Fitting a nanobody to a Eubacteriales methyltransferase

The site on this methyltransferase from Eubacteriales poses a mixed chemical problem. A strand offers backbone groups that need hydrogen-bond partners, a neighbouring helix presents greasy side chains, and acidic and basic residues lie around both. A binder has to cover the nonpolar surface without stranding the polar groups.

The target sequence, possibly one domain of the enzyme: MIMSDKIEIKLYVPTIDAKYDVLIPKNKRIYVVIDLLVRAINEFSGGYYKPKDLPNLYDKNSAKQIDYNLKVMESTIKNGTELILL

The starting nanobody, 124 residues long: QVQLVESGGGLVQPGGSLRLSCAASGFTVSTYNMAWFRQAPGKEREGVSWLHVDDGGTTYVDSVKDRFTISRHNANNTVYLQMNMLKPEDTAIYYCAATRWRNAIILAPMFKYWGQGTQVTVSS

Co-folded model of the target and the binder:
């Protein structure tokens, strides 16, 4: 049995109207994950995606902000969770 | 010159099984993040299964969890996808993909190398 350190989530980025299937590490804090997402999306958008301030993650269904100081595994995020990066 | 060649697709009845192969050349599969993606008619390509280079683990989307198994055979530089209990909604073109990207997060645009795909059709 091989346990993955990553989970799959569905990410929507409203400012560029983009949707991604994303694997994120369970043992990293949310603010680290947000920084990694911003950097990756900036690169793949050719620099078009460049928020002025670090964005937040929201649960799409509850509209609640995910506490950025939690680790992913400490949060409500689970496999298949729909998130908004805004 | 990196190349990925998928094989093993075909027509199968619901509940059946198939094993897809992805033969790689130009790189060693154990040193890359490897993944299977699929694209059903009229739908966007979606990730199905990943084999991670950083921790050696695997990840599956919920719709295939416990039915599909990704694996690697280093001697022949090949990645497999064992697909069991196949359903009509598994019908798609399946693509093998690879990336050297070593970031803690993985997104589809990171995958630079793609096979041509192999068709899987579950009874219709």
């Amino acid at each position: 049995m091989i346990m993955s350190d990553k989970i799959e989530i569905k990410l929507y980025v409203p400012t560029i109207d983009a949707k991604y299937d994303v694997l994120i590490p369970k043992n990293k804090r949310i603010y680290v994950v947000i920084d990694l997402l911003v950097r990756a999306i900036n690169e793949f958008s050719g620099g078009y995606y460049k928020p002025k301030d670090l964005p937040n993650l929201y649960d799409k269904n509850s509209a609640k902000q995910i506490d950025y100081n939690l680790k992913v595994m400490e949060s409500t995020i689970k496999n298949g969770t729909e998130l908004i990066l805004l | 010159q990196v190349q990925l060649v998928e094989s093993g697709g075909g027509l199968v009845q619901p509940g059946g099984s198939l094993r897809l192969s992805c033969a790689a050349s130009g790189f060693t599969v154990s040193t890359y993040n490897m993944a299977w993606f699929r694209q059903a008619p009229g739908k966007e390509r979606e990730g199905v299964s990943w084999l991670h280079v950083d921790d050696g683990g695997t990840t599956y989307v919920d719709s295939v969890k416990d039915r599909f198994t990704i694996s690697r055979h280093n001697a022949n530089n090949t990645v497999y996808l064992q697909m069991n209990m196949l359903k009509p909604e598994d019908t798609a073109i399946y693509y093998c993909a690879a990336t050297r990207w070593r970031n803690a997060i993985i997104l589809a645009p990171m995958f630079k190398y793609w096979g041509q795909g192999t068709q899987v059709t579950v009874s219709s």

Numbering runs sequentially along each chain, without an antibody scheme. Every structure here is computed, and every effect on binding comes from a calculated ranking rather than an experiment.

At the start, the nanobody's CDR3 lies across the target's strand and helix, while CDR2 meets its N-terminal stretch. Each variant is made from the baseline, the best design up to that point, and compared with it.

1. The variant with G57N and I105F ranks far worse than the starting design. The binder's Gly57, in CDR2, only grazes target Ile2 and Met3, while Ile105, in CDR3, nestles against target Ile24, Leu36 and Leu37. After the substitutions, the complex cannot be modelled with confidence. A rigid ring may overfill the space around Ile105, but the loss of glycine could equally be responsible.

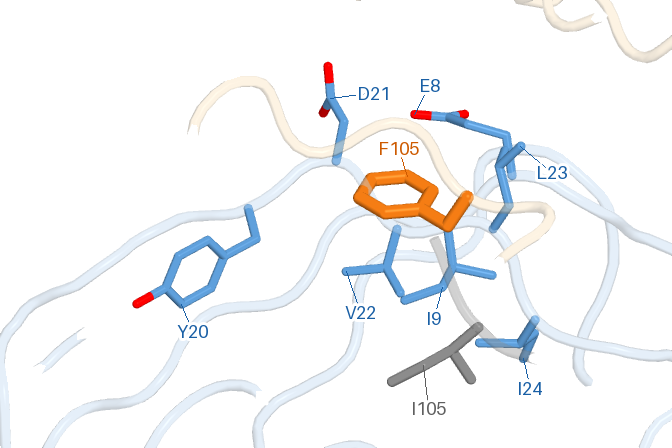
I105F laid onto the baseline pose near target Val22, Leu23 and Ile24, with the old side chain gray, the new one orange and target residues blue. The close-ups each come from a single predicted structure, whose polar contacts are dashed; the description keeps to bonds found in a majority of the models.

2. D55L with A104L also ranks far worse. In the baseline, binder Asp55 in CDR2 hydrogen-bonds to the backbone of target Asp5, despite their like charges. Ala104 in CDR3 touches target Pro25 and makes a backbone hydrogen bond to target Lys6. Leucine cannot replace the aspartate's hydrogen bond and is much bulkier than alanine, but with no reliable pose, the two effects cannot be separated.

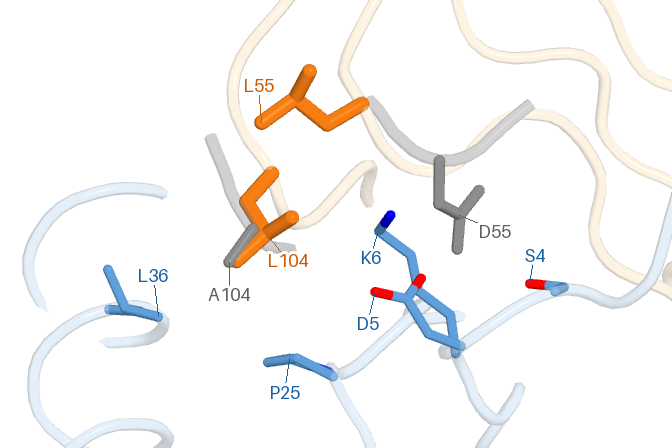
A104L and D55L beside target Asp5, Lys6 and Pro25.

3. On its own, I105Y ranks far worse. The isoleucine's fit against target Ile24, Leu36 and Leu37 gives way to an uncertain placement of the binder. This time the position is isolated, and the likely reading is that this aliphatic patch poorly accommodates a broad ring tipped with a hydroxyl.

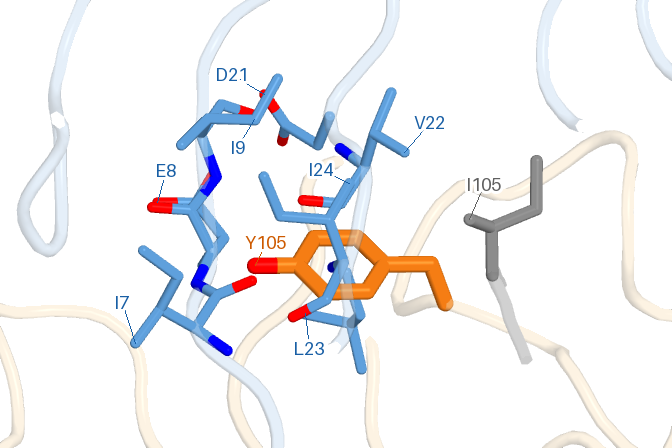
I105Y superimposed on the baseline pose, near target Val22, Leu23 and Ile24.

4. Combining N103G and I106V, both in CDR3, gives a variant that ranks better. Binder Asn103 only brushes target Lys6 and Leu36, and glycine makes no lasting contact. Val106 keeps the isoleucine's backbone pairing and side-chain contact with target Leu23, but no longer reaches Lys6. Elsewhere, binder Ala108 pairs with the backbone of target Asp21, Ile105 reaches target Ala40 and Leu107 reaches target Ile41, while Thr59 leaves Leu23. The loop seems to settle differently, though neither substitution can take the credit alone. Both are carried forward.

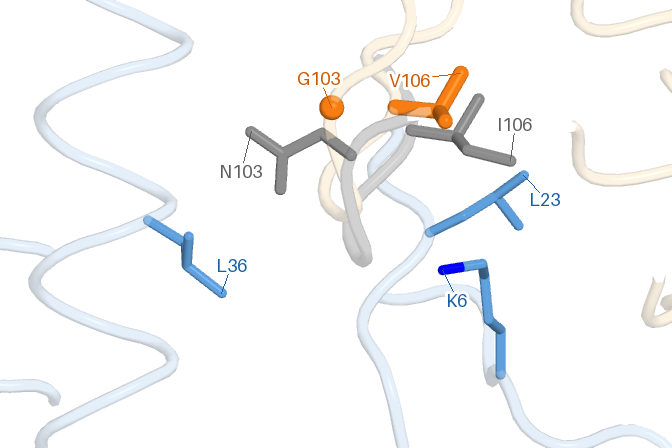
I106V and N103G with target Lys6, Leu23 and Leu36.

5. The next variant, W101D with V106I, ranks better again and becomes the baseline. Binder Trp101 in CDR3 rests against target Ala40 and Glu43, whereas aspartate makes no persistent contact, so the ring is evidently dispensable here. The restored Ile106 regains target Lys6 and stays paired with Leu23. Binder Gly47 and Tyr60 gain backbone hydrogen bonds to target Asp21 and Asn79, respectively, and Thr59 returns to Leu23. The recent contacts of Ile105 with Ala40 and Leu107 with Ile41 disappear. Either substitution could drive the improvement.

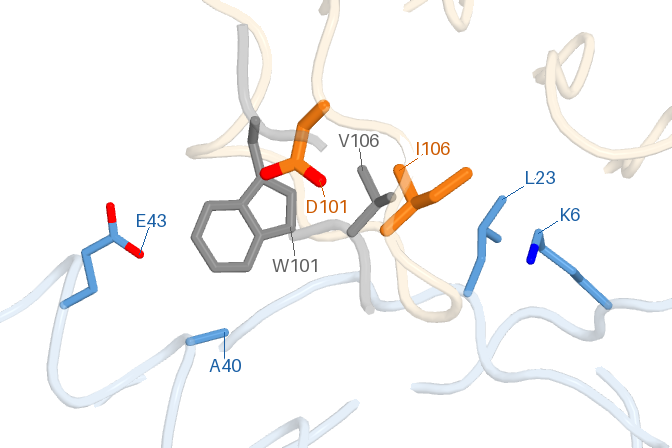
V106I and W101D with target Lys6, Leu23, Ala40 and Glu43.

6. With I105V and P109L, the design ranks far worse. Binder Ile105 sits against target Ile24, Leu36 and Leu37, and Pro109, later in CDR3, against the rings of target Tyr20 and Phe44. No dependable pose emerges for the variant. Valine may underfill the first patch, or leucine may remove a backbone constraint that proline supplies.

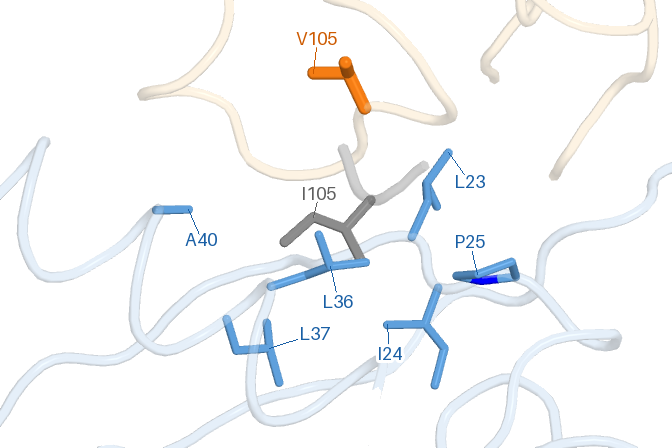
I105V placed on the baseline pose among target Ile24, Leu36, Leu37 and Ala40.

7. G56L and G57F together rank far worse. These adjacent CDR2 glycines offer little direct contact: Gly56 has none that lasts, and Gly57 skims target Ile2. Yet replacing them leaves the binding mode unresolved. Glycine permits backbone angles that other residues resist, so the loop's shape may be at stake.

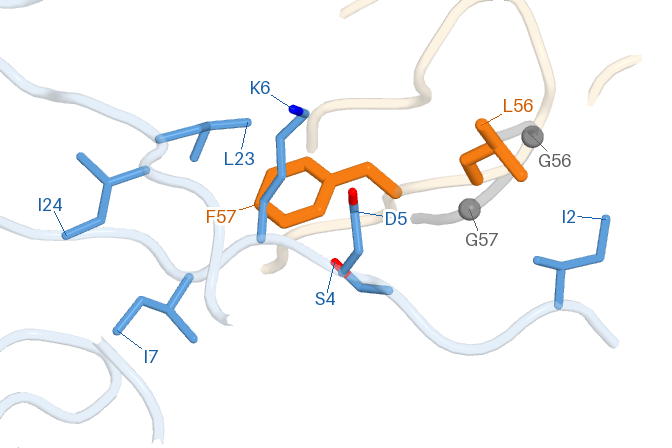
G57F and G56L overlaid on the baseline pose near target Ile2, Ser4, Asp5 and Lys6.

8. Pairing A104L with I106W yields a variant that ranks far worse. In the baseline, binder Ala104 hydrogen-bonds through its backbone to target Lys6, and Ile106 lies against Lys6 and Leu23 while pairing with the latter's backbone. The variant has no trustworthy pose. Added bulk at either position could keep the main chains from approaching closely enough.

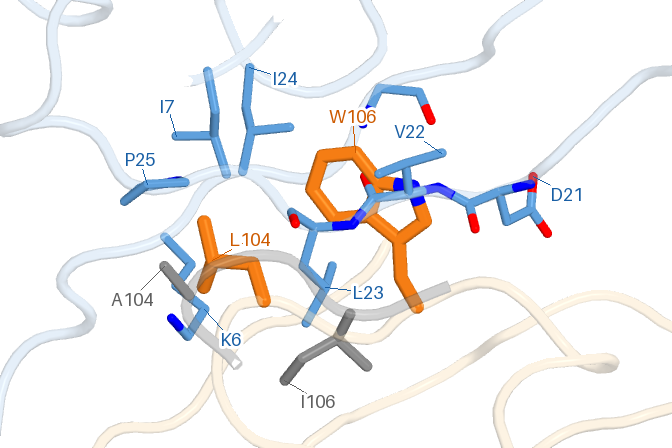
I106W and A104L mapped onto the baseline pose beside target Lys6, Leu23 and Pro25.

9. G56M alone ranks far worse. Binder Gly56 has no stable contact to lose, yet with methionine the model no longer places the nanobody confidently. Contacts do not explain this, which strengthens the suspicion that CDR2 needs glycine's flexibility or small size here.

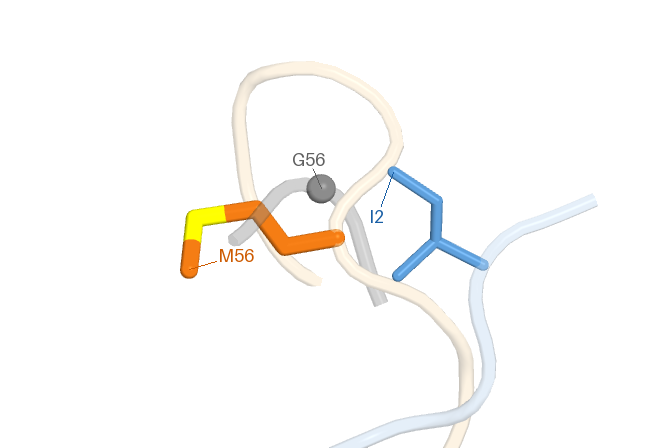
G56M near target Ile2.

10. The single substitution D55M ranks far worse too. It removes the like-charge encounter between binder Asp55 and target Asp5, and the methionine only grazes target Ile2. Binder His52 gains a hydrogen bond to target Ser4, but Asp54 loses its salt bridge to target Lys6. Relieving an apparent repulsion may therefore disturb a more valuable interaction next door.

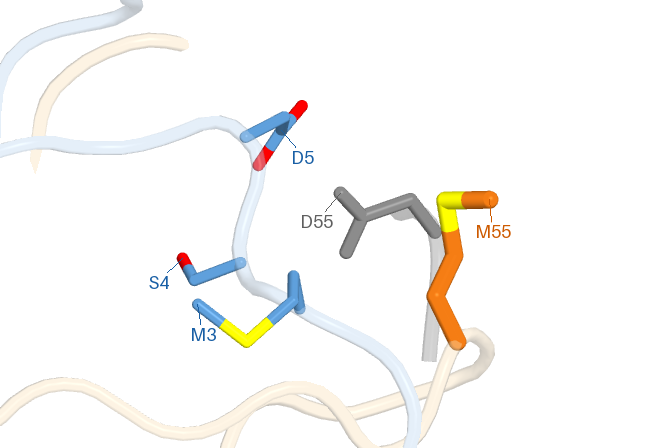
D55M alongside target Met3, Ser4 and Asp5.

11. A variant carrying D55E and G57T ranks far worse. In the baseline, binder Asp55 lies near target Asp5 and Gly57 lightly touches target Ile2; afterwards, the pose is too uncertain to read. Keeping the negative charge is not enough in this pair, although either the longer acid or the branched threonine might distort CDR2.

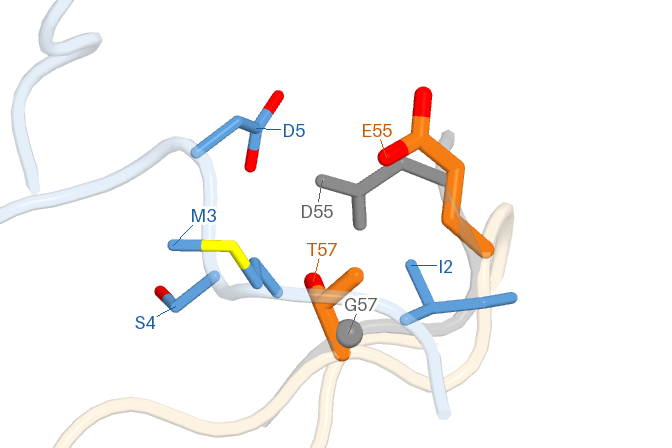
G57T and D55E by target Ile2, Met3, Ser4 and Asp5.

12. W50Y plus I105M ranks far worse. Binder Trp50 in CDR2 covers target Glu8 and Leu23, and Ile105 fills the patch at target Ile24, Leu36 and Leu37. Both replacements stay within a broad chemical class, yet no convincing complex results. Shape may matter as much as hydrophobicity, though it is unclear at which position.

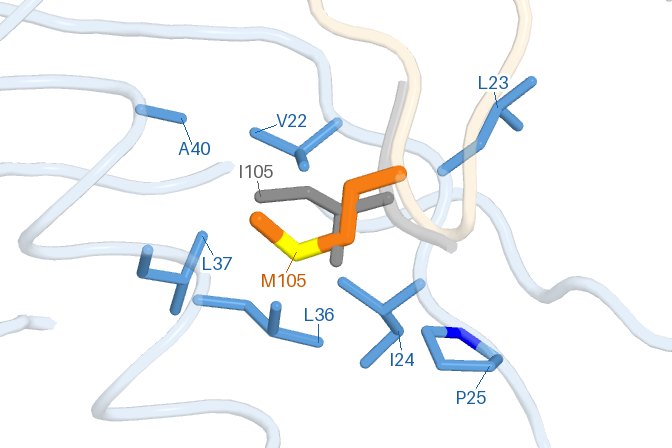
I105M among target Ile24, Leu36, Leu37 and Ala40.

13. With A104V and L107F, the variant ranks worse. Binder Val104 retains the backbone hydrogen bond to target Lys6 and adds contact with Pro25. Phe107 keeps the leucine's contacts with target Tyr20, Val22 and Phe44 and extends to Leu37, Ala40 and Ile41. However, binder Gly47 loses its hydrogen bond to target Asp21, and Val61 leaves target Glu8. Perhaps the larger CDR3 side chains nudge the framework away; in any case, broader local contact does not ensure a better design.

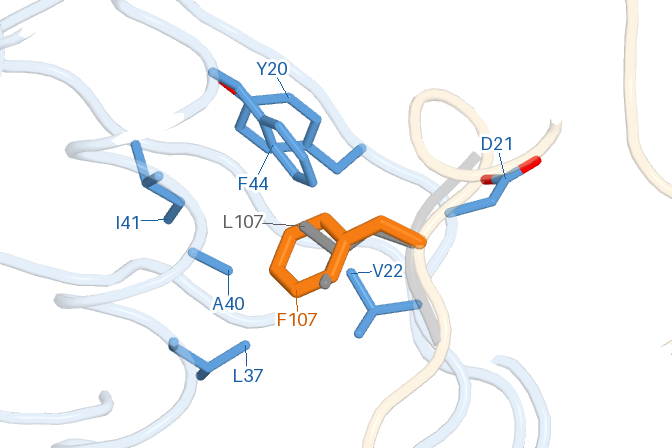
L107F surrounded by target Tyr20, Val22, Leu37, Ile41 and Phe44.

14. Introducing G56T and I106V makes the design rank far worse. Binder Thr56 brushes target Asp5, where glycine had no regular contact, and Val106 holds target Leu23 but lets go of Lys6. Binder Asp55 moves away from Asp5, and the salt bridge from Asp54 to Lys6 breaks. Since valine appeared in an improved variant earlier and G56M was damaging alone, threonine is the likelier cause, although this pair cannot prove it.

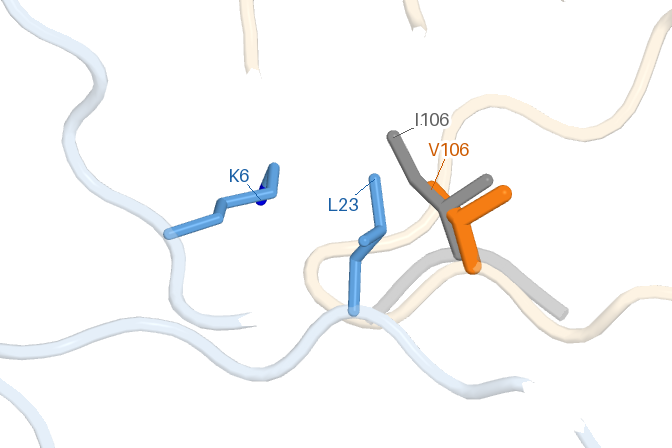
I106V next to target Lys6 and Leu23.

15. T59S with M110L ranks far worse. Binder Thr59 in CDR2 hydrogen-bonds to target Ser4 and the backbone of Lys6 and leans on Leu23, while Met110 in CDR3 meets target Phe44. Serine keeps the hydroxyl but drops a methyl group, and leucine has less reach than methionine. Either loss could matter, but the predicted pose is too doubtful to tell.

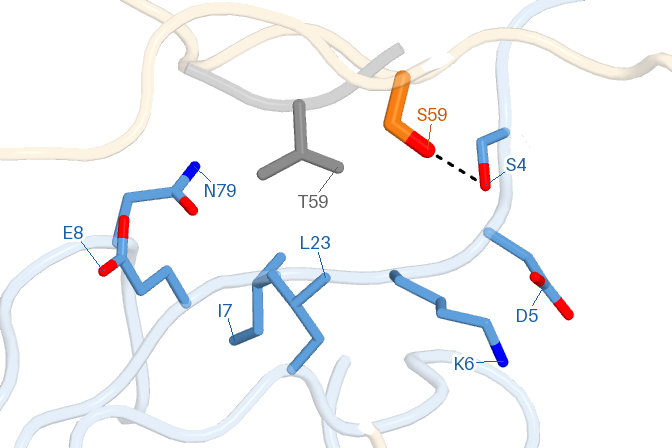
T59S near target Ser4, Lys6 and Leu23.

16. The variant with A104G alone ranks far better and becomes the baseline. Binder Gly104 preserves the backbone hydrogen bond to target Lys6. Nearby, binder Arg102 forms a salt bridge with target Glu43, and Gly103 gains a backbone hydrogen bond to target Lys28. Binder Gly47 and Tyr60 lose their hydrogen bonds to the target, and Trp50 leaves target Glu8. Removing the methyl group plausibly frees CDR3 to reach new partners, consistent with the poorer showing of every variant carrying leucine or valine here.

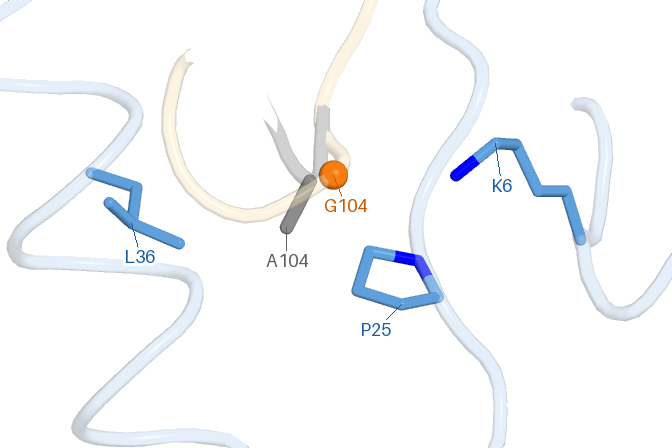
A104G with target Lys6, Pro25 and Leu36.

This last variant is the best overall. It carries W101D, N103G and A104G, ranks far better than the start, and has a confidently predicted interface.

Its sequence: QVQLVESGGGLVQPGGSLRLSCAASGFTVSTYNMAWFRQAPGKEREGVSWLHVDDGGTTYVDSVKDRFTISRHNANNTVYLQMNMLKPEDTAIYYCAATRDRGGIILAPMFKYWGQGTQVTVSS

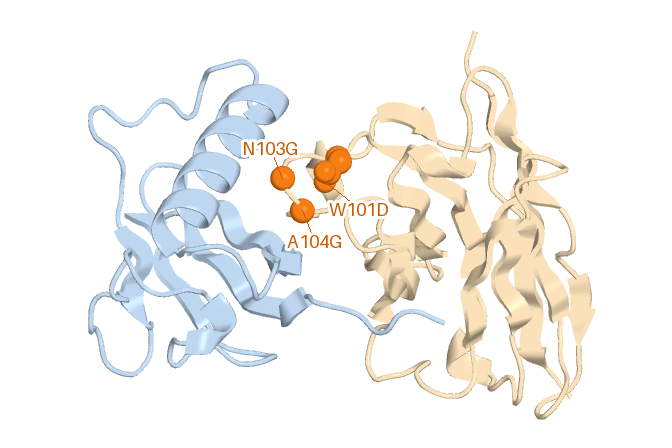
The whole final complex, with the target pale blue, the binder pale orange and side chains that differ from the start as orange spheres.

For this target, the predictions favor a CDR3 with a flexible approach and a snug nonpolar core. Glycine at binder positions 103 and 104 accompanies backbone hydrogen bonds to target Lys28 and Lys6, with Arg102 supplying a positive charge for target Glu43. Binder Ile105 suits target Leu36 and Leu37, a branched aliphatic residue at 106 pairs with target Leu23, and Leu107, Pro109 and Met110 cover the surface around target Tyr20, Val22 and Phe44.

In CDR2, the models favor an acid at 54 for target Lys6, Trp50 and Thr59 against target Leu23, and keeping Asp55, Gly56 and Gly57. The clearest things to avoid are tyrosine at 105 and methionine at 55 or 56, each tested alone. Bulk at 57, 104 or 106 also looks unfavorable, though that evidence comes from paired substitutions.